# Minibinder design review: a Myxococcota GRAM domain-containing protein

The target is a GRAM domain-containing protein from Myxococcota.

Target sequence: MGFDAWWVPDVPLDDGEQVALEILANHTVSRWRAVGGKLALTDRRLRFRPNRVDRSLGGEVWSVPLDQIADVGRQPRTWNLFDGGLRTRLRVTTRDGAAHLFVVNRLGRVVDAIAAARGGLPV

Starting binder: NLLEPRIRRFRRLAERFREIIERVRAGRGGGEEERERRRREAIRALREESGFDEELLDQIEEQRPDDDDFILLVEQVVQINLNVFQRVLRAQQ

Co-folded model of the target and the binder:
């Protein structure tokens, strides 16, 4: 078992679901906490899975179907160490108005990939 | 009282973790030897401050991720340690 699968345990996708992008990420859950893991963009949804340690501390899987994403953009850094705010973050706004923030590498590529997938274009 | 020294220790720990993150990020683009030295220094600093999972730190060091992924993994370790410390502080009230 490689480190990657060990650190962020797999959670099965739906039958036939295809992964377009899978990257390390930190998910902001409050101004005092971010949960580490992986963010995956598929042909159906955007999904976050916590690493094995954060999962044992109550970190949860987060999943949003593509058609429930109202906007994708960037959140300027806040300089808050505790919530991942030392970096500009990915901002995903869902149709219910909630903003979901993630620290990711290659932020521009990730923003573009999610935007393309929302438009029904191949990622 | 007992709560005040623990809060002070937590602030020092948070500052230490910020320094670790900043140092590894500042070293991006350096030569291979400098990058390896900074990675070893960051892992050593995390071992000294972290009270958990020596196996995780060993595996990160052994996997030799690219610089972007290494930095993000360090940030994940930092976030875990901050969360654990906050839980300890809350449990002692």
């Amino acid at each position: 078992m490689g480190f990657d699968a060990w650190w962020v345990p797999d959670v099965p996708l739906d039958d036939g679901e295809q992964v377009a992008l899978e990257i390390l990420a930190n998910h902001t859950v409050s101004r005092w906490r971010a949960v580490g893991g992986k963010l995956a963009l598929t042909d159906r949804r955007l999904r976050f899975r916590p690493n094995r340690v954060d999962r044992s501390l109550g970190g949860e899987v987060w999943s949003v179907p593509l058609d429930q994403i109202a906007d994708v953009g960037r959140q300027p850094r806040t300089w808050n160490l505790f919530d991942g705010g030392l970096r500009t973050r990915l901002r995903v706004t869902t149709r219910d108005g909630a903003a979901h923030l993630f620290v990711v590498n290659r932020l521009g590529r990730v923003v573009d990939a999610i935007a393309a997938a929302r438009g029904g274009l191949p990622v | 009282n007992l709560l005040e020294p623990r809060i002070r220790r937590f602030r020092r720990l948070a500052e230490r973790f910020r320094e670790i993150i900043e140092r590894v990020r500042a070293g991006r683009g350096g030569g291979e030897e400098e990058r390896e030295r900074r990675r070893r220094e960051a892992i050593r600093a995390l071992r000294e401050e972290s009270g958990f999972d020596e196996e995780l730190l060993d595996q990160i060091e052994e996997q030799r991720p690219d610089d972007d992924d290494f930095i993000l993994l360090v940030e994940q370790v930092v976030q875990i340690n901050l969360n654990v410390f906050q839980r300890v502080l809350r449990a002692q009230q």

All structures here are modelled, and every verdict on binding is a prediction drawn from the computed interface, not a measurement.

## Helix 4 and its neighbors

The first variant combines R18K, L72I, Q76Y and I80L. Binder Arg18 grazes the target's Trp79, Leu81 and Leu86, Leu72 rests on its Leu24 and Val103, and Ile80 on its Trp7, Val53 and Asp54. Binder Gln76 hydrogen-bonds to target Trp7, Asn26, Asn51 and the backbone of Ala25 and Gly37. Predicted affinity falls relative to the starting design, which remains the incumbent. Tyr76 keeps the backbone bonds but loses the others, while Ile72 leaves Val103 and Leu80 leaves Trp7. The thinner polar network may be responsible, though no mutation is isolated.

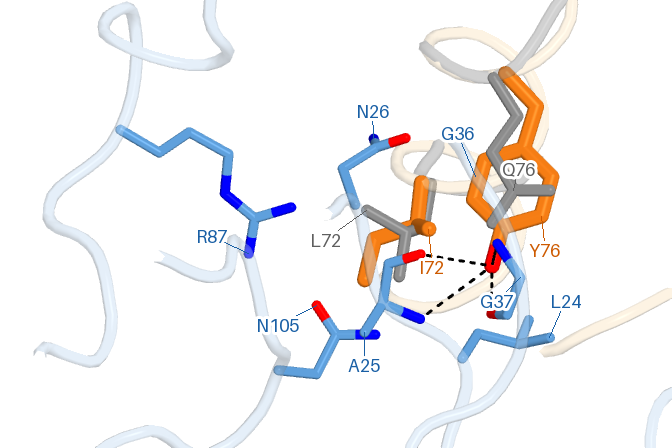
Q76Y and L72I near target Leu24, Asn26 and Gly37, with old side chains gray, new ones orange and target residues blue. Only one of the repeated predictions is pictured each time, with dashes for its possible hydrogen bonds; some don't hold up in repeat predictions, and the text doesn't count them.

Next come L56V, D69S, E75R and Q76W. Besides Gln76, these replace Leu56, which lies against target Phe3 and Trp7; Asp69, which hydrogen-bonds to target Asn105; and Glu75, which forms a salt bridge with target Arg87. The calculation strongly disfavors the set and finds no reliable binding pose. Charge repulsion at position 75 and crowding at 76 are plausible causes.

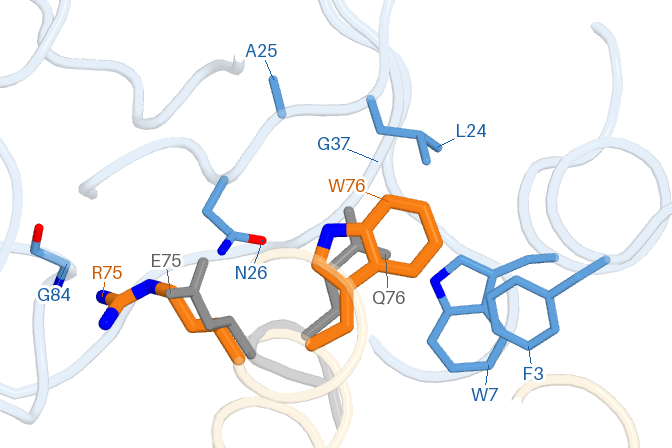
Q76W and E75R with target Trp7, Leu24, Asn26 and Gly37.

Another variant joins Q76Y with E55L, N83I and R87E. Binder Glu55 brushes target Trp6, Asn83 leans on target Arg33, and the binder's own Arg87 contacts target Leu57 while sitting near Arg33's positive charge. By the model, this design is less likely to bind. Leu55 and Ile83 find packing partners, but Glu87 loses Leu57, and Tyr76 now bonds to target Asn51 and Asp54 instead of the backbone. Removing the like-charge pair apparently cannot offset the other changes.

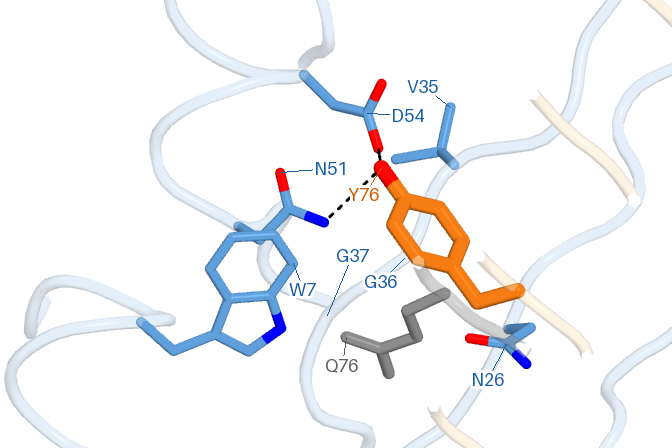
Q76Y among target Trp7, Asn26, Gly36, Asn51 and Asp54.

## Around target Phe82, Arg87 and Leu24

F10L changes a helix 1 residue that sits against target Phe82. Predicted affinity is about level, and the incumbent stays. Leucine makes the same contact, suggesting that this hydrophobic spot does not require an aromatic ring.

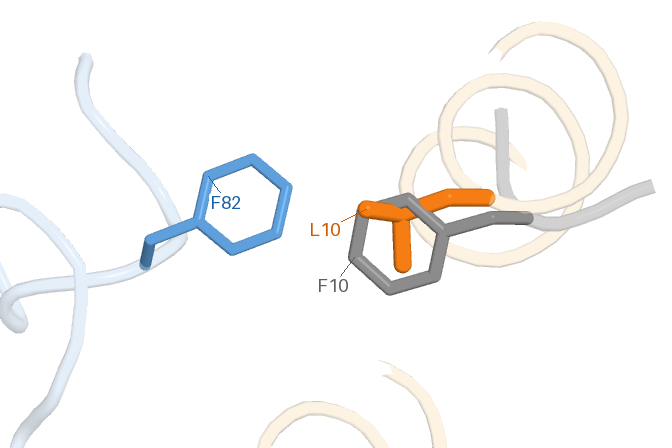
F10L beside target Phe82.

Q79K replaces a helix 4 glutamine that hydrogen-bonds to the backbone of target Ala34 and Leu81. The calculation disfavors it. Lysine still touches Ala34 but makes neither bond, probably because its amine cannot stand in for an amide that both donates and accepts.

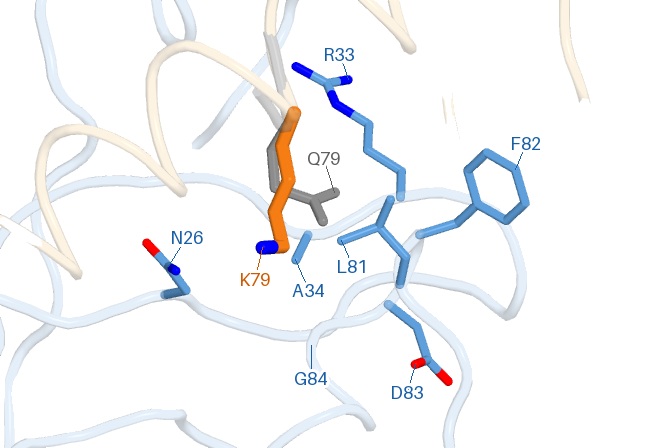
Q79K near target Ala34, Leu81 and Phe82.

In A14R, the outgoing alanine nestles against target Phe82. The model rates binding less likely. Arg14 only skims target Leu81, and binder Phe10 also loses Phe82. A long, charged side chain seems to spoil the close fit.

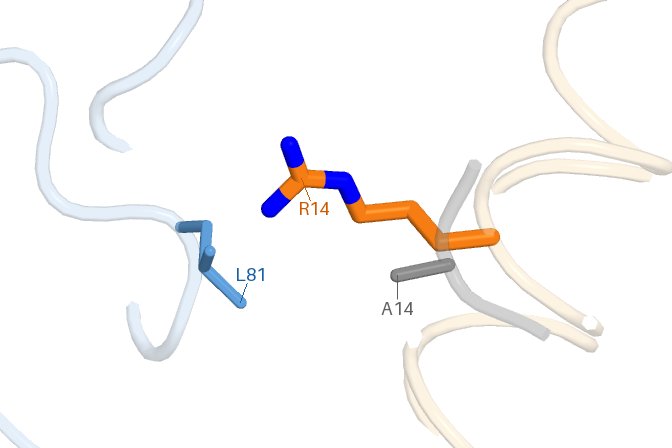
A14R near target Leu81, with the old binder laid onto the new pose.

E75W alters the binder's salt-bridge partner for target Arg87. Predicted affinity drops sharply. Tryptophan packs against target Gly84, Leu86, Arg87 and Val103, and new salt bridges to target Arg106 appear elsewhere. These apparently do not replace the original charge pair, and the ring's bulk may explain why binder Ala14 loses Phe82.

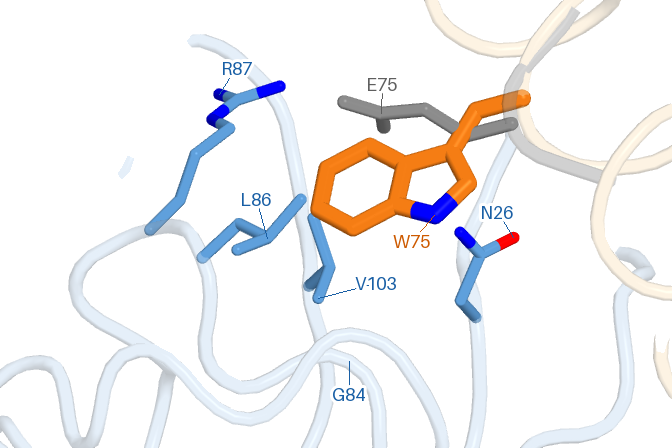
E75W with target Gly84, Leu86, Arg87 and Val103.

L72E puts an acid where leucine meets target Leu24 and Val103. This variant is much less likely to bind, by the model. Glutamate retains Leu24 but loses Val103, and burying a charge against nonpolar side chains is the likely cost.

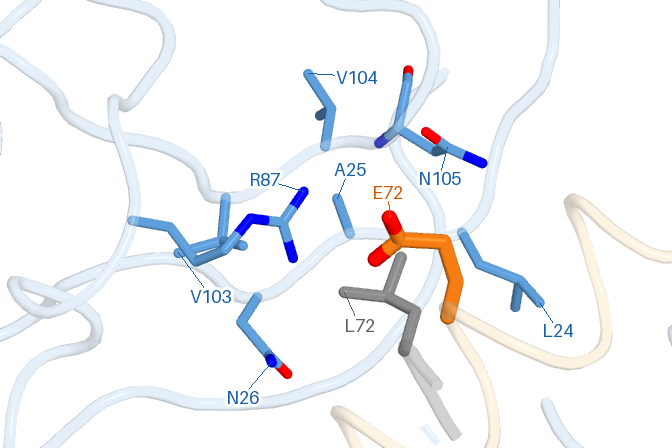
L72E near target Leu24, Val103 and Asn105.

## The loop at position 51 and helix 3

G51P changes a binder loop glycine with no lasting target contact. The calculation favors it, and it becomes the incumbent. Proline makes no lasting contact either, so direct interactions do not explain the gain. It may stiffen the loop and help position helix 3.

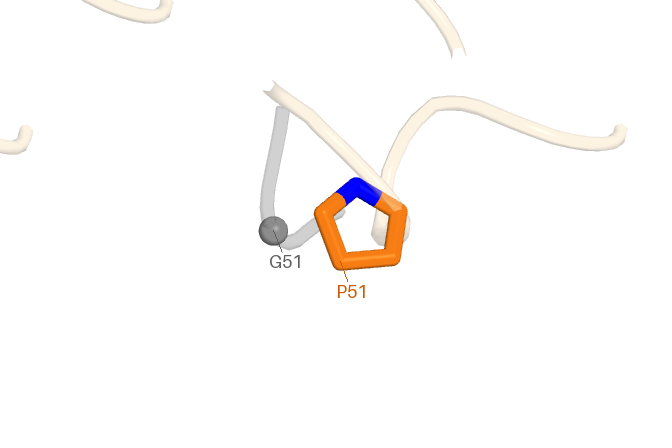
G51P, with no target residue close enough to be drawn.

F10L, E22L, L56I and Q59D are then added together. In the incumbent, Phe10 touches target Phe82 and Glu22 has no regular partner. Leu56 and Gln59 both lie on target Phe3 and Trp6, with Leu56 also reaching Trp7. Predicted affinity rises, and all four mutations carry forward in the new incumbent. Ile56 packs against both tryptophans, Asp59 hydrogen-bonds to Trp7, Leu10 keeps Phe82, and Leu22 grazes target Trp79. Binder Ile60, Gln63 and Pro65 also gain contacts with the target's N-terminal segment, although Gln76 gives up its bonds to Trp7 and Asn26. A better fit around that segment is a reasonable explanation, but credit belongs to the set.

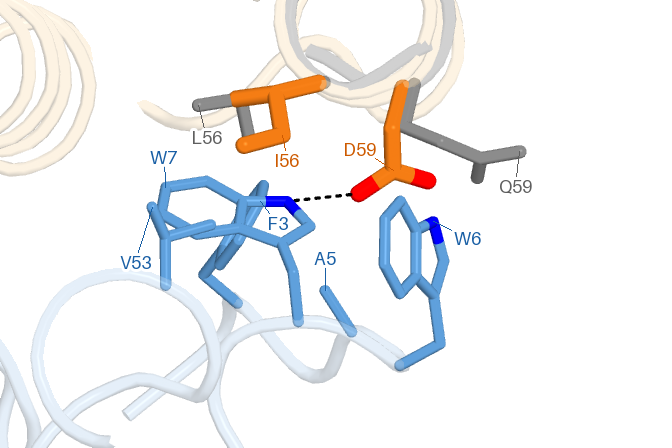
L56I and Q59D with target Phe3, Trp6 and Trp7.

## The middle of helix 4 and helix 1

Q79P replaces the glutamine that now touches target Ala34 and bonds to the backbone of Phe82. The result is a steep fall in predicted affinity. Proline keeps Ala34 but loses the bond, and probably distorts helix 4. The bond between binder Asp59 and target Trp7 also disappears.

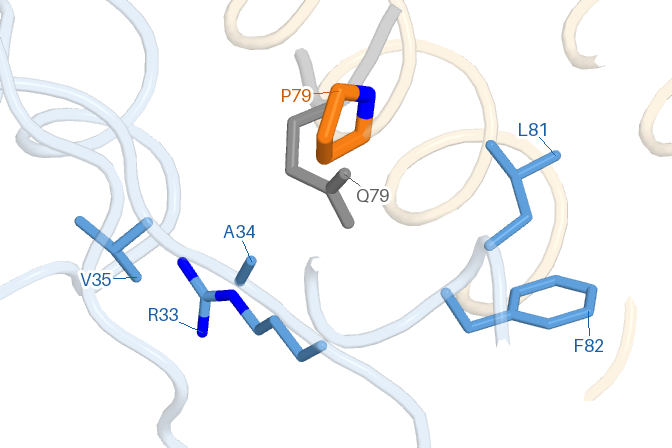
Q79P near target Ala34, Leu81 and Phe82.

L72G, E75D, Q76R and R87M all fall on helix 4. The original residues respectively pack around target Leu24, pair with target Arg87, bond to Asn51 and the nearby backbone, and rest on Leu57. The model rates binding far less likely and cannot place the binder with confidence. Glycine removes a hydrophobic anchor, aspartate shortens the acid's reach and arginine may crowd position 76. Any of these could contribute.

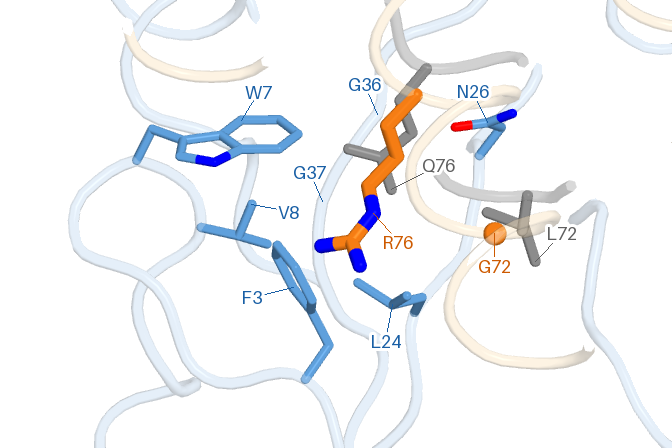
Q76R and L72G near target Trp7, Leu24 and Asn26, with the variant laid onto the earlier design's pose.

F17I changes a helix 1 residue that only brushes target Leu81. It is heavily disfavored by the calculation. Ile17 has no persistent target contact, binder Ala14 loses Phe82, and Ile21 and Arg25 lose target Leu86. The phenylalanine may support the binder's own packing and thereby hold helix 1 in place.

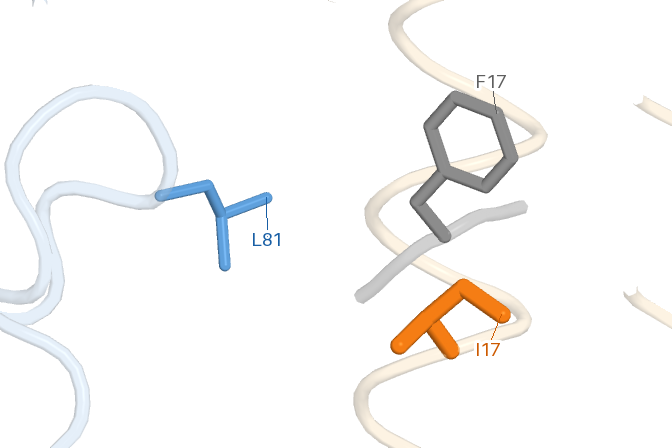
F17I beside target Leu81.

Q79K returns on the current incumbent, where glutamine bonds to the backbone of target Phe82. Predicted affinity falls here too. Lysine keeps Ala34 without a backbone bond, and Asp59 loses its bond to target Trp7. Both lysine variants and the proline variant point to the value of the amide at position 79.

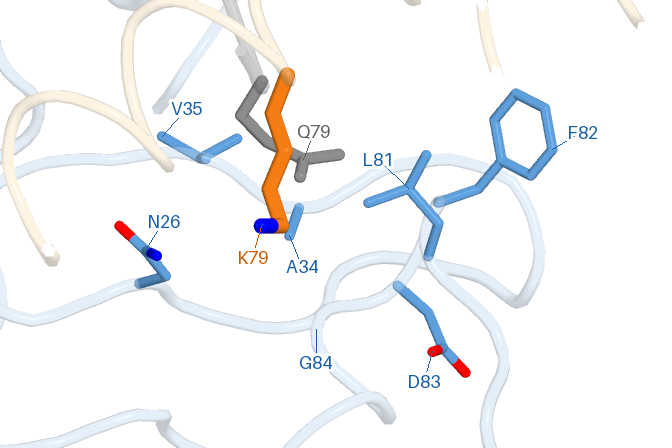
Q79K with target Asn26, Ala34 and Phe82.

## The edges of the interface

The next variant carries L10V, R25A, D69N and N83Y. Binder Leu10 touches target Phe82, and Arg25 bonds to the backbone of target Leu86 despite lying near Arg77. Asp69 bonds to target Asn105, and Asn83 to Asp54 and the Ala34 backbone. The model judges it less likely to bind. Val10 keeps Phe82 and Tyr83 packs against target Arg33 and Leu57, but the hydrogen bonds from positions 25, 69 and 83 are gone. Their combined loss may outweigh the relief of charge repulsion.

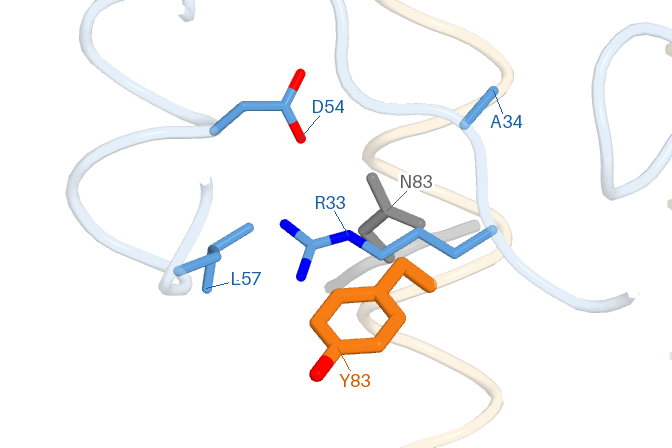
N83Y near target Arg33, Ala34, Asp54 and Leu57.

R25A also appears with P65N, D69Q and V84L. Alongside the Arg25 and Asp69 bonds just described, binder Pro65 rests on target Phe3 and Val84 lightly touches Leu57. Predicted affinity falls a long way. Ala25 and Asn65 make no stable contact, Gln69 bonds to target Asp4 instead of Asn105, and Leu84 packs against Leu57. Losing several peripheral anchors, perhaps along with proline's loop rigidity, could account for the drop.

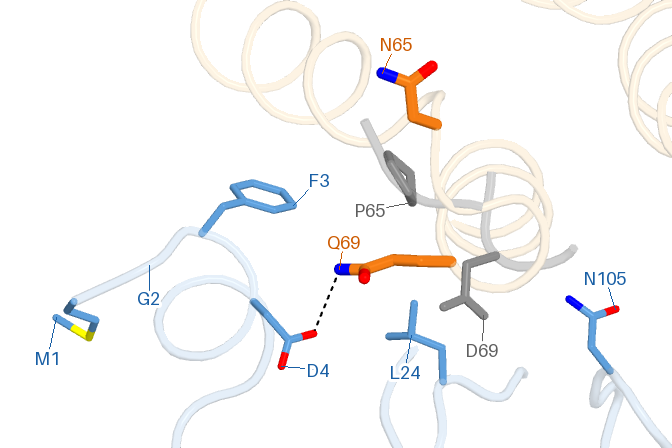
D69Q and P65N near target Phe3, Asp4, Leu24 and Asn105.

## What the target wants

The best design by prediction carries F10L, E22L, G51P, L56I and Q59D.

Final binder: NLLEPRIRRLRRLAERFREIILRVRAGRGGGEEERERRRREAIRALREESPFDEEILDDIEEQRPDDDDFILLVEQVVQINLNVFQRVLRAQQ

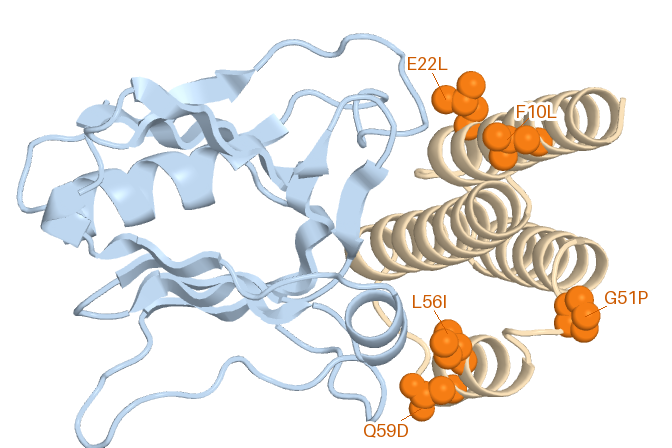
The whole final complex, with the target pale blue, the binder pale orange and side chains that differ from the start as orange spheres.

The predictions favor keeping helix 4 as the center of the interface. Single mutations support a hydrophobic Leu72 against target Leu24, an acidic Glu75 facing target Arg87, and the Gln79 amide reaching the target backbone. Gln76 also looks worth keeping for its hydrogen bonds, as do Arg25, Asp69 and Asn83, though these were changed only in combinations.

On helix 1, the model prefers a small Ala14 against target Phe82, accepts leucine or phenylalanine at position 10, and favors retaining Phe17 despite its slight contact. It also favors proline at position 51 and the set containing Ile56 and Asp59, which meet target Trp7.

The calculations argue against charge at position 72, bulky substitutions at 14, 75 or 76, and lysine or proline at 79. Variants that exchange established hydrogen bonds or the salt bridge for extra packing are generally predicted to bind less well.